# Substitutions in an antibody Fv against the PTS system cellobiose-specific IIB component

The target was the PTS system cellobiose-specific IIB component from Bacillota.

Target sequence: MVRIIVCCSQGMSSSALMQKMRSYITNAGVDAEVKAATTSQIMSAEMDFDIVMLGPQIRFEKKKLQAAFPDKVIEVIPMQSYGRLDGEGVVKFGLRLLEEKKG

Starting Fv, numbered sequentially along each chain: VH: EVQLVESGGGLVQPGGSLRLSCAASGFDIERYYMHWVRQAPGKGLEWVAYIDGYLGRTSYADSVKGRFTISADTSKNTAYLQMNSLRAEDTAVYYCARALDPSAPESGGAVLYTMGYWGQGTLVTVSS VL: DIQMTQSPSSLSASVGDRVTITCRASQSVRNQLAWYQQKPGKAPKLLIYSASYLQSGVPSRFSGSRSGTDFTLTISSLQPEDFATYYCQQLLYNPFTFGQGTKVEIK

Predicted structure:
């Protein structure tokens, strides 16, 4: 089960994108789950995750999070995917990055 | 305050090359999307390219893809547009623009691309 | 590419008039739309971002609205300094296309 965290500064846009991501996961039978979290919740290390997808508005958090979690995928959602609510594209992007990190 | 000064325009023959510079002051270009927009004489505005100063991600209009390259040098606080294989239809005033601050109020993320601050432009003429 | 169609191409108006300019996107661009003002020989100036948010320093007589794929720029009481060309731009899909412009002239 791949664990994806979506971290955005604005709840309405992140909620809509997450619904699209979850719909794709369910419909395509992808072995993944999506949760929302703040940067503080992620930094507290109380969550299990494989991937953090950052909203474009908080893209500057990438360096800090990657330094704290060097073995995890920390990446900024492409602005076009975020604005279009491309849930399928975001899930595929995250999974591809996770596969690339494994080698 | 925020200032953008374009330079490097001039007369060039078809097939030639030219590099435009956009010297920025009053902000760090690393924090913003930077754009090039052009306007042919007597015509409307045409978006050319952007670069995300932080992530380095770029995008180009189809009309310039493969011929133009946008880049940024954060140590000089300057964006560039390398223009190769120039054509007569590339004749235009070229504007550099900076996106809005990511903290500006809105939802949906458009603020990151929206061109809030513009330079005065530099003229490129492609003519035999 | 998203085509942005402005209407009208030009208009004549008097100081004090209410002016409305429309911009239609060829498909949904959500609220990812900006309006710019340009005077001859000058760079464009941002007026409205995200369809309806007023840029800092822009007079409150300017407003923007959205209905589906139709966007409207309104000047509630036209002033002498408002005679210019106005452009819309969509910012959702590459390339970030502009409308063809609307010239507002003195009647």
């Amino acid at each position: 089960m791949v664990r994806i965290i979506v971290c955005c500064s604005q709840g309405m846009s992140s909620s809509a994108l997450m619904q699209k991501m979850r719909s794709y996961i369910t419909n395509a039978g992808v072995d993944a789950e999506v949760k929302a979290a703040t940067t503080s919740q992620i930094m507290s290390a109380e969550m299990d995750f494989d991937i953090v997808m950052l909203g474009p508005q908080i893209r500057f958090e990438k360096k800090k999070l990657q330094a704290a979690f060097p073995d995890k995928v920390i990446e900024v959602i492409p602005m076009q995917s975020y604005g279009r609510l491309d849930g399928e594209g975001v899930v595929k992007f995250g999974l591809r990055l996770l596969e690339e990190k494994k080698g | 305050e925020v200032q953008l000064v374009e330079s490097g325009g001039g007369l060039v023959q078809p097939g030639g090359s030219l590099r435009l510079s956009c010297a920025a002051s009053g902000f760090d270009i690393e924090r913003y999307y930077m754009h090039w927009v052009r306007q042919a004489p007597g015509k409307g505005l045409e978006w050319v390219a952007y670069i995300d100063g932080y992530l380095g991600r770029t995008s180009y209009a189809d009309s310039v893809k493969g011929r133009f390259t946008i880049s940024a040098d954060t140590s000089k606080n300057t964006a560039y547009l390398q223009m190769n294989s120039l054509r007569a239809e590339d004749t235009a005033v070229y504007y550099c623009a900076r996106a809005l601050d990511p903290s500006a109020p809105e939802s949906g993320g458009a603020v990151l691309y929206t061109m809030g601050y513009w330079g005065q432009g530099t003229l490129v003429t492609v003519s035999s | 590419d998203i085509q942005m169609t402005q209407s009208p191409s030009s208009l004549s108006a008097s100081v004090g008039d209410r002016v409305t300019i429309t911009c239609r996107a060829s498909q949904s661009v959500r609220n990812q739309l900006a309006w710019y003002q340009q005077k001859p020989g000058k760079a464009p100036k941002l007026l409205i971002y995200s369809a309806s948010y007023l840029q800092s320093g822009v007079p409150s007589r300017f407003s923007g609205s959205r209905s589906g794929t139709d966007f409207t720029l309104t000047i509630s009481s036209l002033q002498p300094e408002d005679f210019a060309t106005y452009y819309c731009q969509q910012l959702l899909y590459n390339p970030f296309t502009f409308g063809q412009g609307t010239k507002v002239e003195i009647k």

All structures and binding outcomes here were computed, and none was measured.

## VH Y50P with VL L92S/Y93E

Computed binding went down for this mutant, and no reliable complex was predicted. In CDR-L3 of the starting design, L92 had packed against target G83 and R84, and Y93 against R84. Small or charged replacements may have removed that cover. VH Y50 had made no stable contact, but proline could have distorted its backbone. The starting design remained the incumbent.

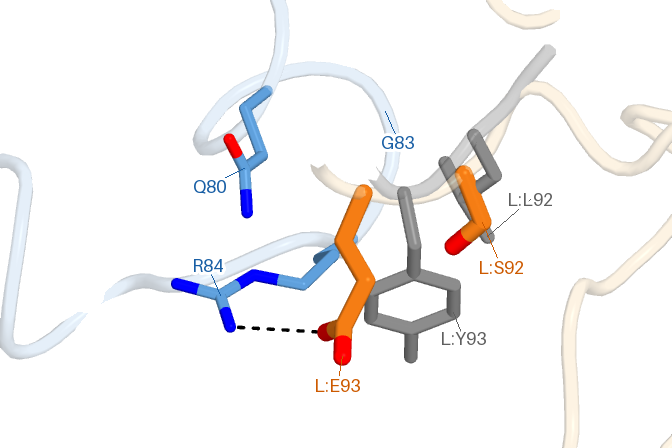
VL L92S/Y93E near target Q80, G83 and R84, with old side chains gray, new ones orange and target residues blue. These views use one predicted model apiece and draw its polar contacts as dashes; the text follows the consensus of the predictions, so the two can differ.

## VH Y113F with VL Q32F

Computed binding rose sharply, making this mutant the incumbent. In CDR-H3, Y113 had packed on target M79 and hydrogen-bonded to Q80; phenylalanine packed on both, while VL N94 gained a hydrogen bond to Q80. In CDR-L1, Q32 had lacked a lasting contact, whereas F32 lay against target M79 and G83. Aromatic rings suit methionine and the flat surface glycine leaves on a helix, although either substitution could have driven the gain.

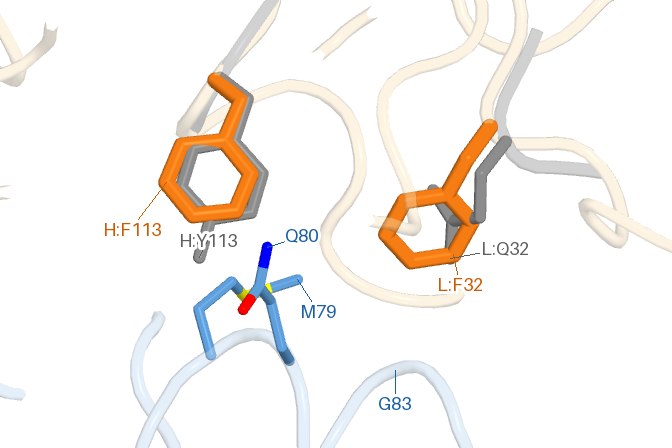
VH Y113F and VL Q32F beside target M79, Q80 and G83.

## VH Y32F/R57W

Computed binding held about level, so the incumbent stayed. In CDR-H2, R57 had formed a salt bridge with target E75 and a hydrogen bond to the V76 backbone. Tryptophan instead packed on V76 and P78, apparently a fair exchange of polar for nonpolar contact. VH position 32 only grazed target R59 with either ring, and VH E106 gained a hydrogen bond to target Q57.

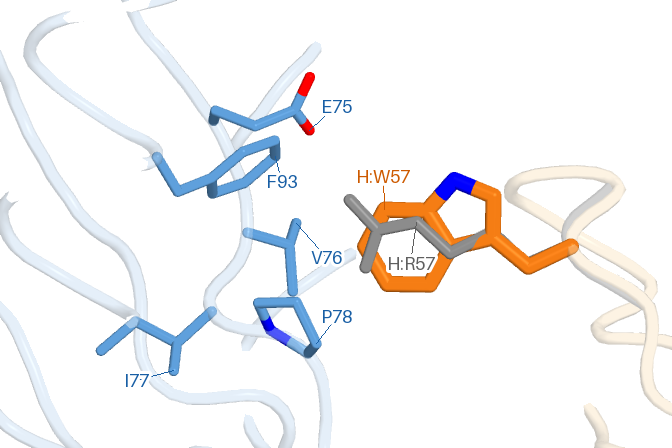
VH R57W near target E75, V76 and P78.

## VH Y54W/L112Q

Computed binding fell steeply, and the mutant was set aside without a credible docked structure. Y54 in CDR-H2 had rested on target R59, F60 and K63, and L112 in CDR-H3 on P56, Q57 and M79. A bulkier ring may have crowded the first site, or a polar amide may have suited the largely nonpolar second one poorly.

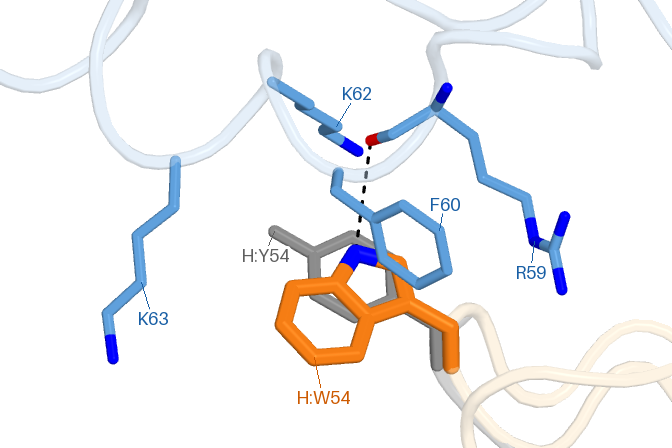
VH Y54W with target R59, F60, K62 and K63.

## VH G109D with VL F32L

This pair lowered computed binding and was dropped. G109 in CDR-H3 had brushed target Q57 and M79; aspartate also reached S13 and Y82, but just as lightly. VL L32 barely met target G83, losing the ring's packing there and on M79. The lost packing, or a charge beside methionine, could explain the decline.

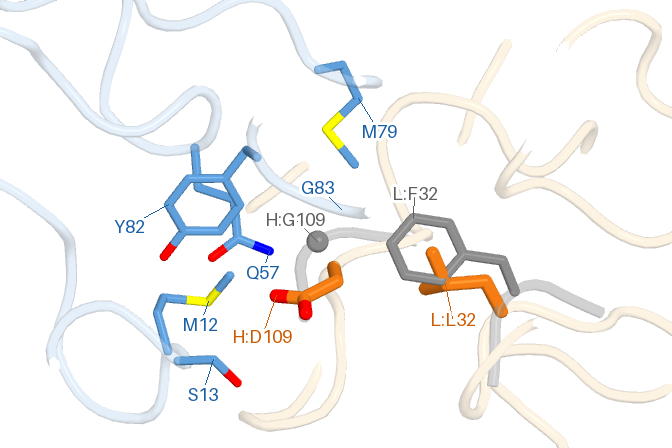
VH G109D and VL F32L near target Q57, M79, Y82 and G83.

## VH R31Y/G108S

Computed binding declined, leaving the incumbent in place. In CDR-H1, Y31 kept the backbone hydrogen bond to target R59 but lost arginine's packing on F60. In CDR-H3, S108 retained glycine's glancing contacts with target S13, Y82 and G83, but not Q57 or M79. A new backbone hydrogen bond from VH S107 to target S13 apparently did not compensate.

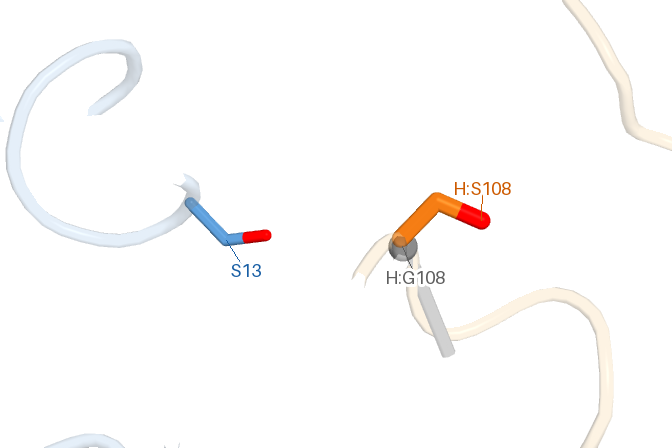
VH G108S beside target S13.

## VH G109I/F113L

Computed binding went up, and this mutant became the incumbent. Where glycine had only skimmed the surface, I109 packed against target P56, Q57, M79 and Y82, and the VH G108 backbone gained a hydrogen bond to Q57. L113 kept its contact with target M79 but left Q80, and the bond from VL N94 to Q80 disappeared. Filling the hydrophobic space at 109 plausibly outweighed those losses.

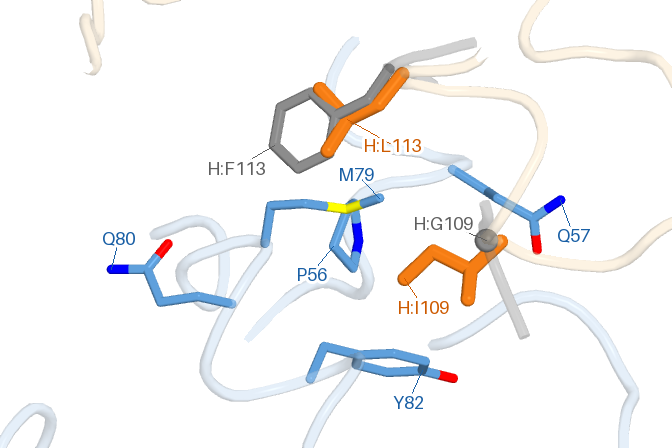
VH G109I/F113L among target P56, Q57, M79, Q80 and Y82.

## VH Y32H/R57K

Computed binding dropped, and neither substitution was kept. Lysine preserved the charge but held neither target E75 nor V76, suggesting that charge alone was insufficient at 57. H32, like tyrosine, hardly met target R59. VH Y54 gained a hydrogen bond to the target F60 backbone, while VH G108 lost its bond to target Q57.

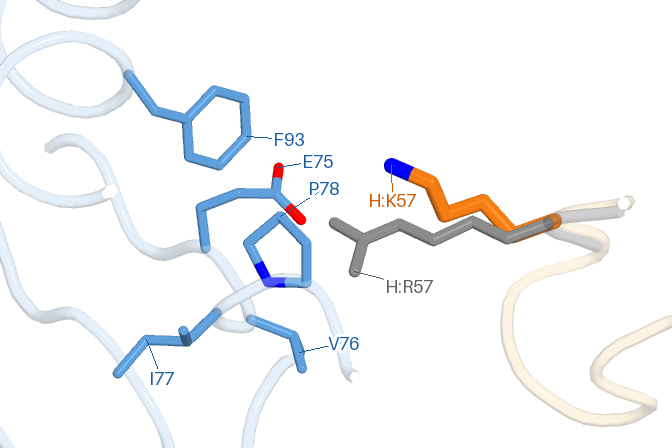
VH R57K near target E75 and V76.

## VH L55V with VL L92W

A large fall in computed binding ruled this mutant out, and its placement on the target was uncertain. L55 in CDR-H2 had packed on target R59 and V76, and VL L92 on G83 and R84. Valine may have been too short for one site, or tryptophan too large for the other.

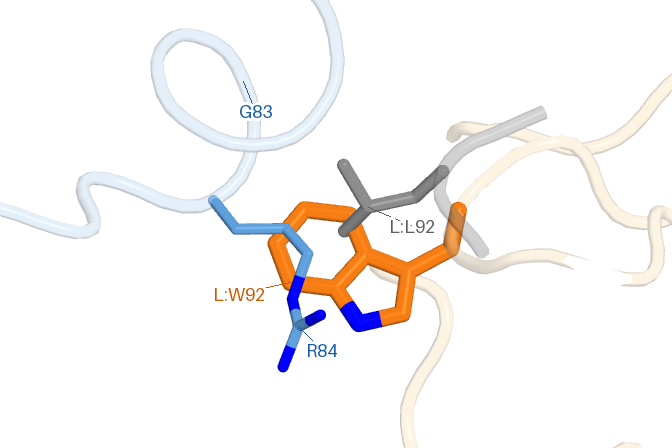
VL L92W beside target G83 and R84.

## VL F32Q/L92Y

Computed binding went down, and the incumbent stood. Restoring glutamine at 32 reduced packing on target G83 to a light touch. Y92 kept leucine's contact with target R84 but also let go of G83. VL Y93 gained a hydrogen bond to R84, which seemingly could not make up for uncovering the glycine.

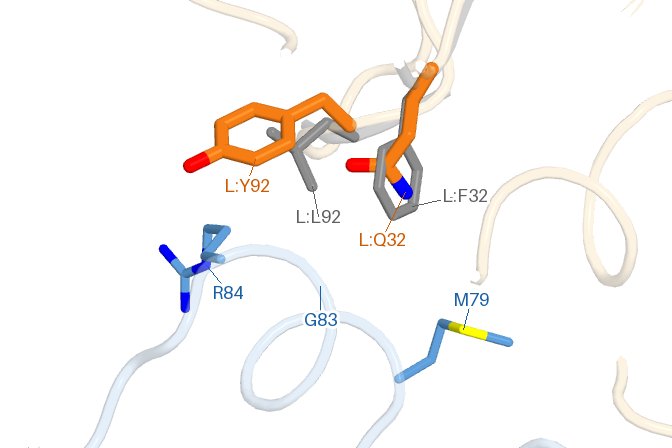
VL F32Q/L92Y near target M79, G83 and R84.

## VH Y32F/R57Y

The mutant was discarded after computed binding decreased. Y57 hydrogen-bonded to target K62 and E75, giving up arginine's salt bridge and its bond to V76 without tryptophan's packing. F32 again only grazed target R59. VH Y54 gained a bond to the target F60 backbone, and VH G108 lost its bond to target Q57. Losing hold of V76, as lysine had, may have mattered.

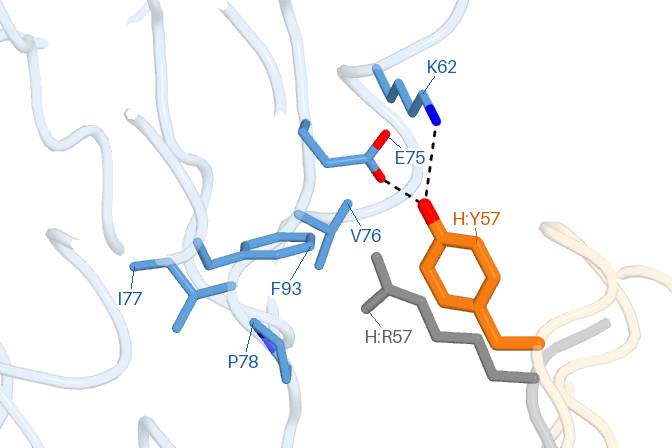
VH R57Y with target K62, E75, V76 and P78.

## VH Y54N/L55R/I109L

Computed binding plunged, so the incumbent was retained. N54 still packed on target R59 and F60, though with less surface to offer than tyrosine. R55 kept leucine's contacts with R59 and V76 and formed a salt bridge with E75, while VH R57 lost both E75 and V76, perhaps through competition between the arginines. L109 kept target P56, M79 and Y82 but not Q57, which also lost its bond to VH G108 and gained packing from VH P102.

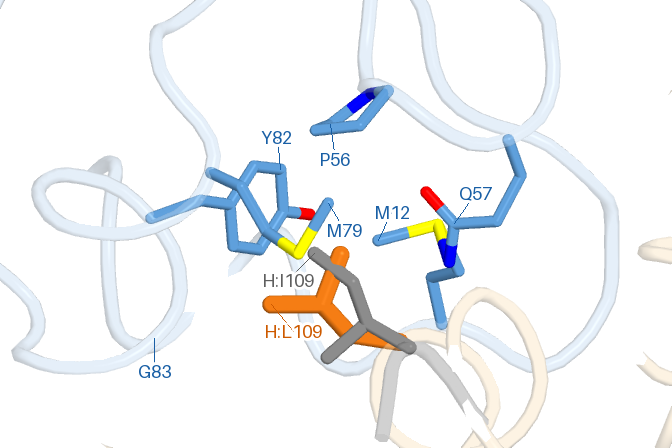
VH I109L among target P56, Q57, M79 and Y82.

## VH Y54M with VL L92Y

Computed binding slipped below the incumbent's, and the pair was dropped. M54 packed on target R59 and F60 as tyrosine had, but a flexible chain may fit them less well than a ring. VL Y92 packed on target R84 and added a backbone hydrogen bond to it, yet again lost G83.

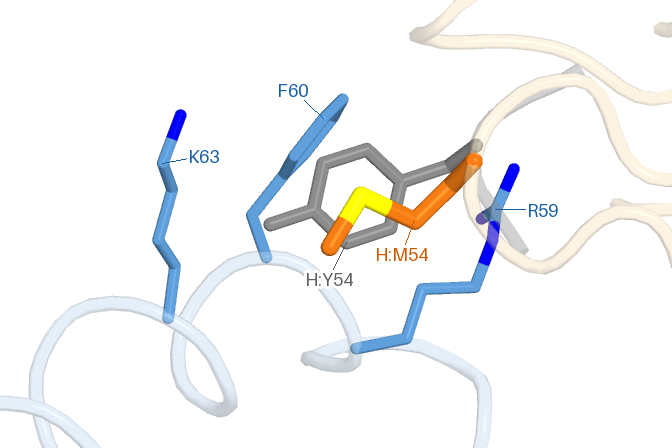
VH Y54M beside target R59, F60 and K63.

## VH R31Y/Y54F with VL L92S

Computed binding went far down, and the incumbent stayed. Y31 and F54 both preserved the earlier contacts with target R59 and F60. The clearer change was at VL S92, which no longer held target G83 or R84. VL F32 also lost G83, and VH G108 lost its bond to target Q57. Exposure of G83 was a plausible contributor, though the three substitutions could not be separated.

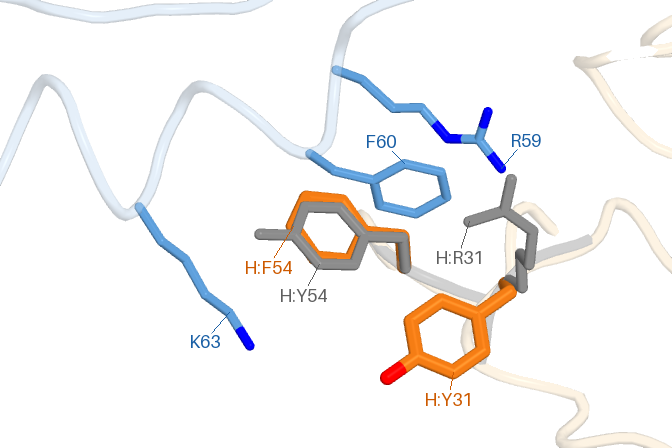
VH R31Y/Y54F near target R59, F60 and K63.

## VH R57W/G108P with VL F96L

Computed binding increased, and this mutant took over as incumbent. W57 again traded polar bonds with target E75 and V76 for packing on V76 and P78. P108 lost glycine's backbone bond to target Q57, and VH L112 also left Q57. In CDR-L3, L96 brushed target Q80, where phenylalanine had made no regular contact.

Elsewhere, VH E30 gained a salt bridge with target K63, and VH Y54 hydrogen-bonded to the F60 and K63 backbones. Proline may have stiffened CDR-H3, but no single substitution could be credited, especially as R57W had earlier been part of a neutral pair.

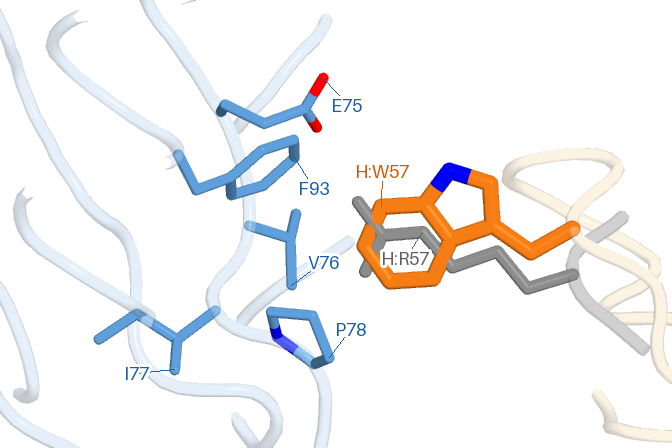
VH R57W against target E75, V76 and P78.

## VH I109G with VL F32Y

Computed binding fell, and the mutant was not kept. Glycine gave up isoleucine's packing on target P56, Q57, M79 and Y82, leaving only faint contact with Q57 and M79. VL Y32 covered M79 and G83 as phenylalanine had, so the emptied space at 109 was the likelier cause.

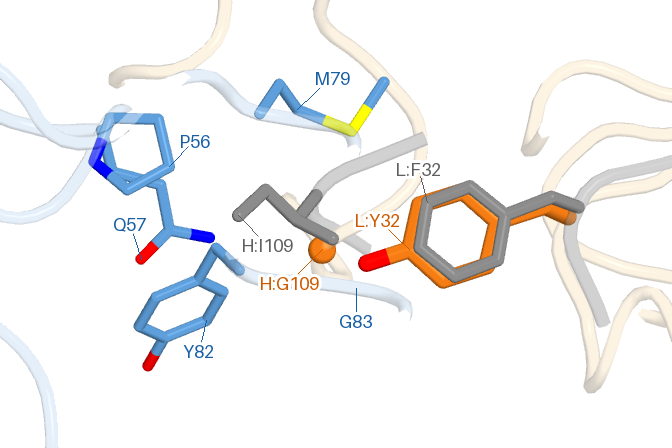
VH I109G and VL F32Y near target P56, Q57, M79, Y82 and G83.

## VH S103L/I109L

Computed binding was essentially unchanged, and the incumbent remained. Position 103 in CDR-H3 made no persistent target contact with either residue. L109 reproduced isoleucine's packing on target P56, Q57, M79 and Y82, and the VH S107 backbone gained a hydrogen bond to Q57. Either branched hydrophobe appeared acceptable here, so I109L alone probably did not explain the earlier collapse alongside Y54N/L55R.

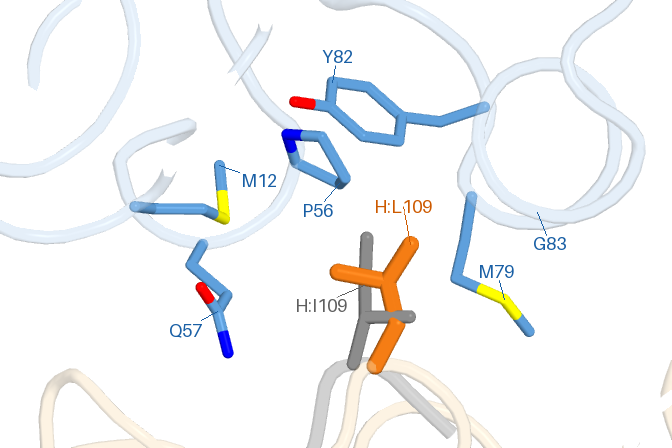
VH I109L beside target P56, Q57, M79 and Y82.

## What the target wants from a binder

The best design carried VH R57W/G108P/G109I/Y113L and VL Q32F/F96L. Its computed binding was far above the starting design's, and its interface was predicted with confidence.

Final sequence: VH: EVQLVESGGGLVQPGGSLRLSCAASGFDIERYYMHWVRQAPGKGLEWVAYIDGYLGWTSYADSVKGRFTISADTSKNTAYLQMNSLRAEDTAVYYCARALDPSAPESPIAVLLTMGYWGQGTLVTVSS VL: DIQMTQSPSSLSASVGDRVTITCRASQSVRNFLAWYQQKPGKAPKLLIYSASYLQSGVPSRFSGSRSGTDFTLTISSLQPEDFATYYCQQLLYNPLTFGQGTKVEIK

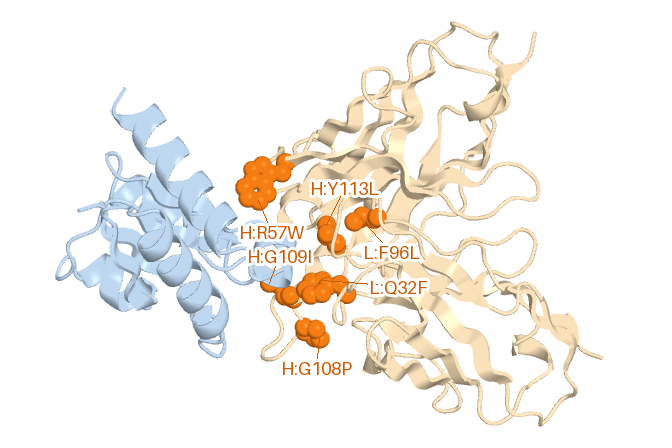
The whole final complex, with the target pale blue, the binder pale orange and side chains differing from the start as orange spheres.

The predictions favored hydrophobic cover around target M79: isoleucine or leucine at VH 109, reaching P56 and Y82 as well, with leucines at VH 112 and 113. Target G83 was best covered by an aromatic ring at VL 32 together with VL L92. Around these, VL Y93 packed on target R84, VL R30 bonded to the G83 backbone, and VL L91 and N94 bonded to Q80.

At target R59, F60 and K63, the favored design combined VH R31 and Y54 with salt bridges from VH D52 to R59 and VH E30 to K63. Target V76 was met by VH L55 and by tryptophan at VH 57, where arginine also served.

Because substitutions always came in groups, the cautions are inferences. The predictions disfavored mutants with glycine or aspartate at VH 109, lysine or tyrosine at VH 57, or a nonaromatic residue at VL 32, and every mutant that replaced VH R31, Y54, L55 or L112, or VL L92. An added hydrogen bond seldom made up for lost packing.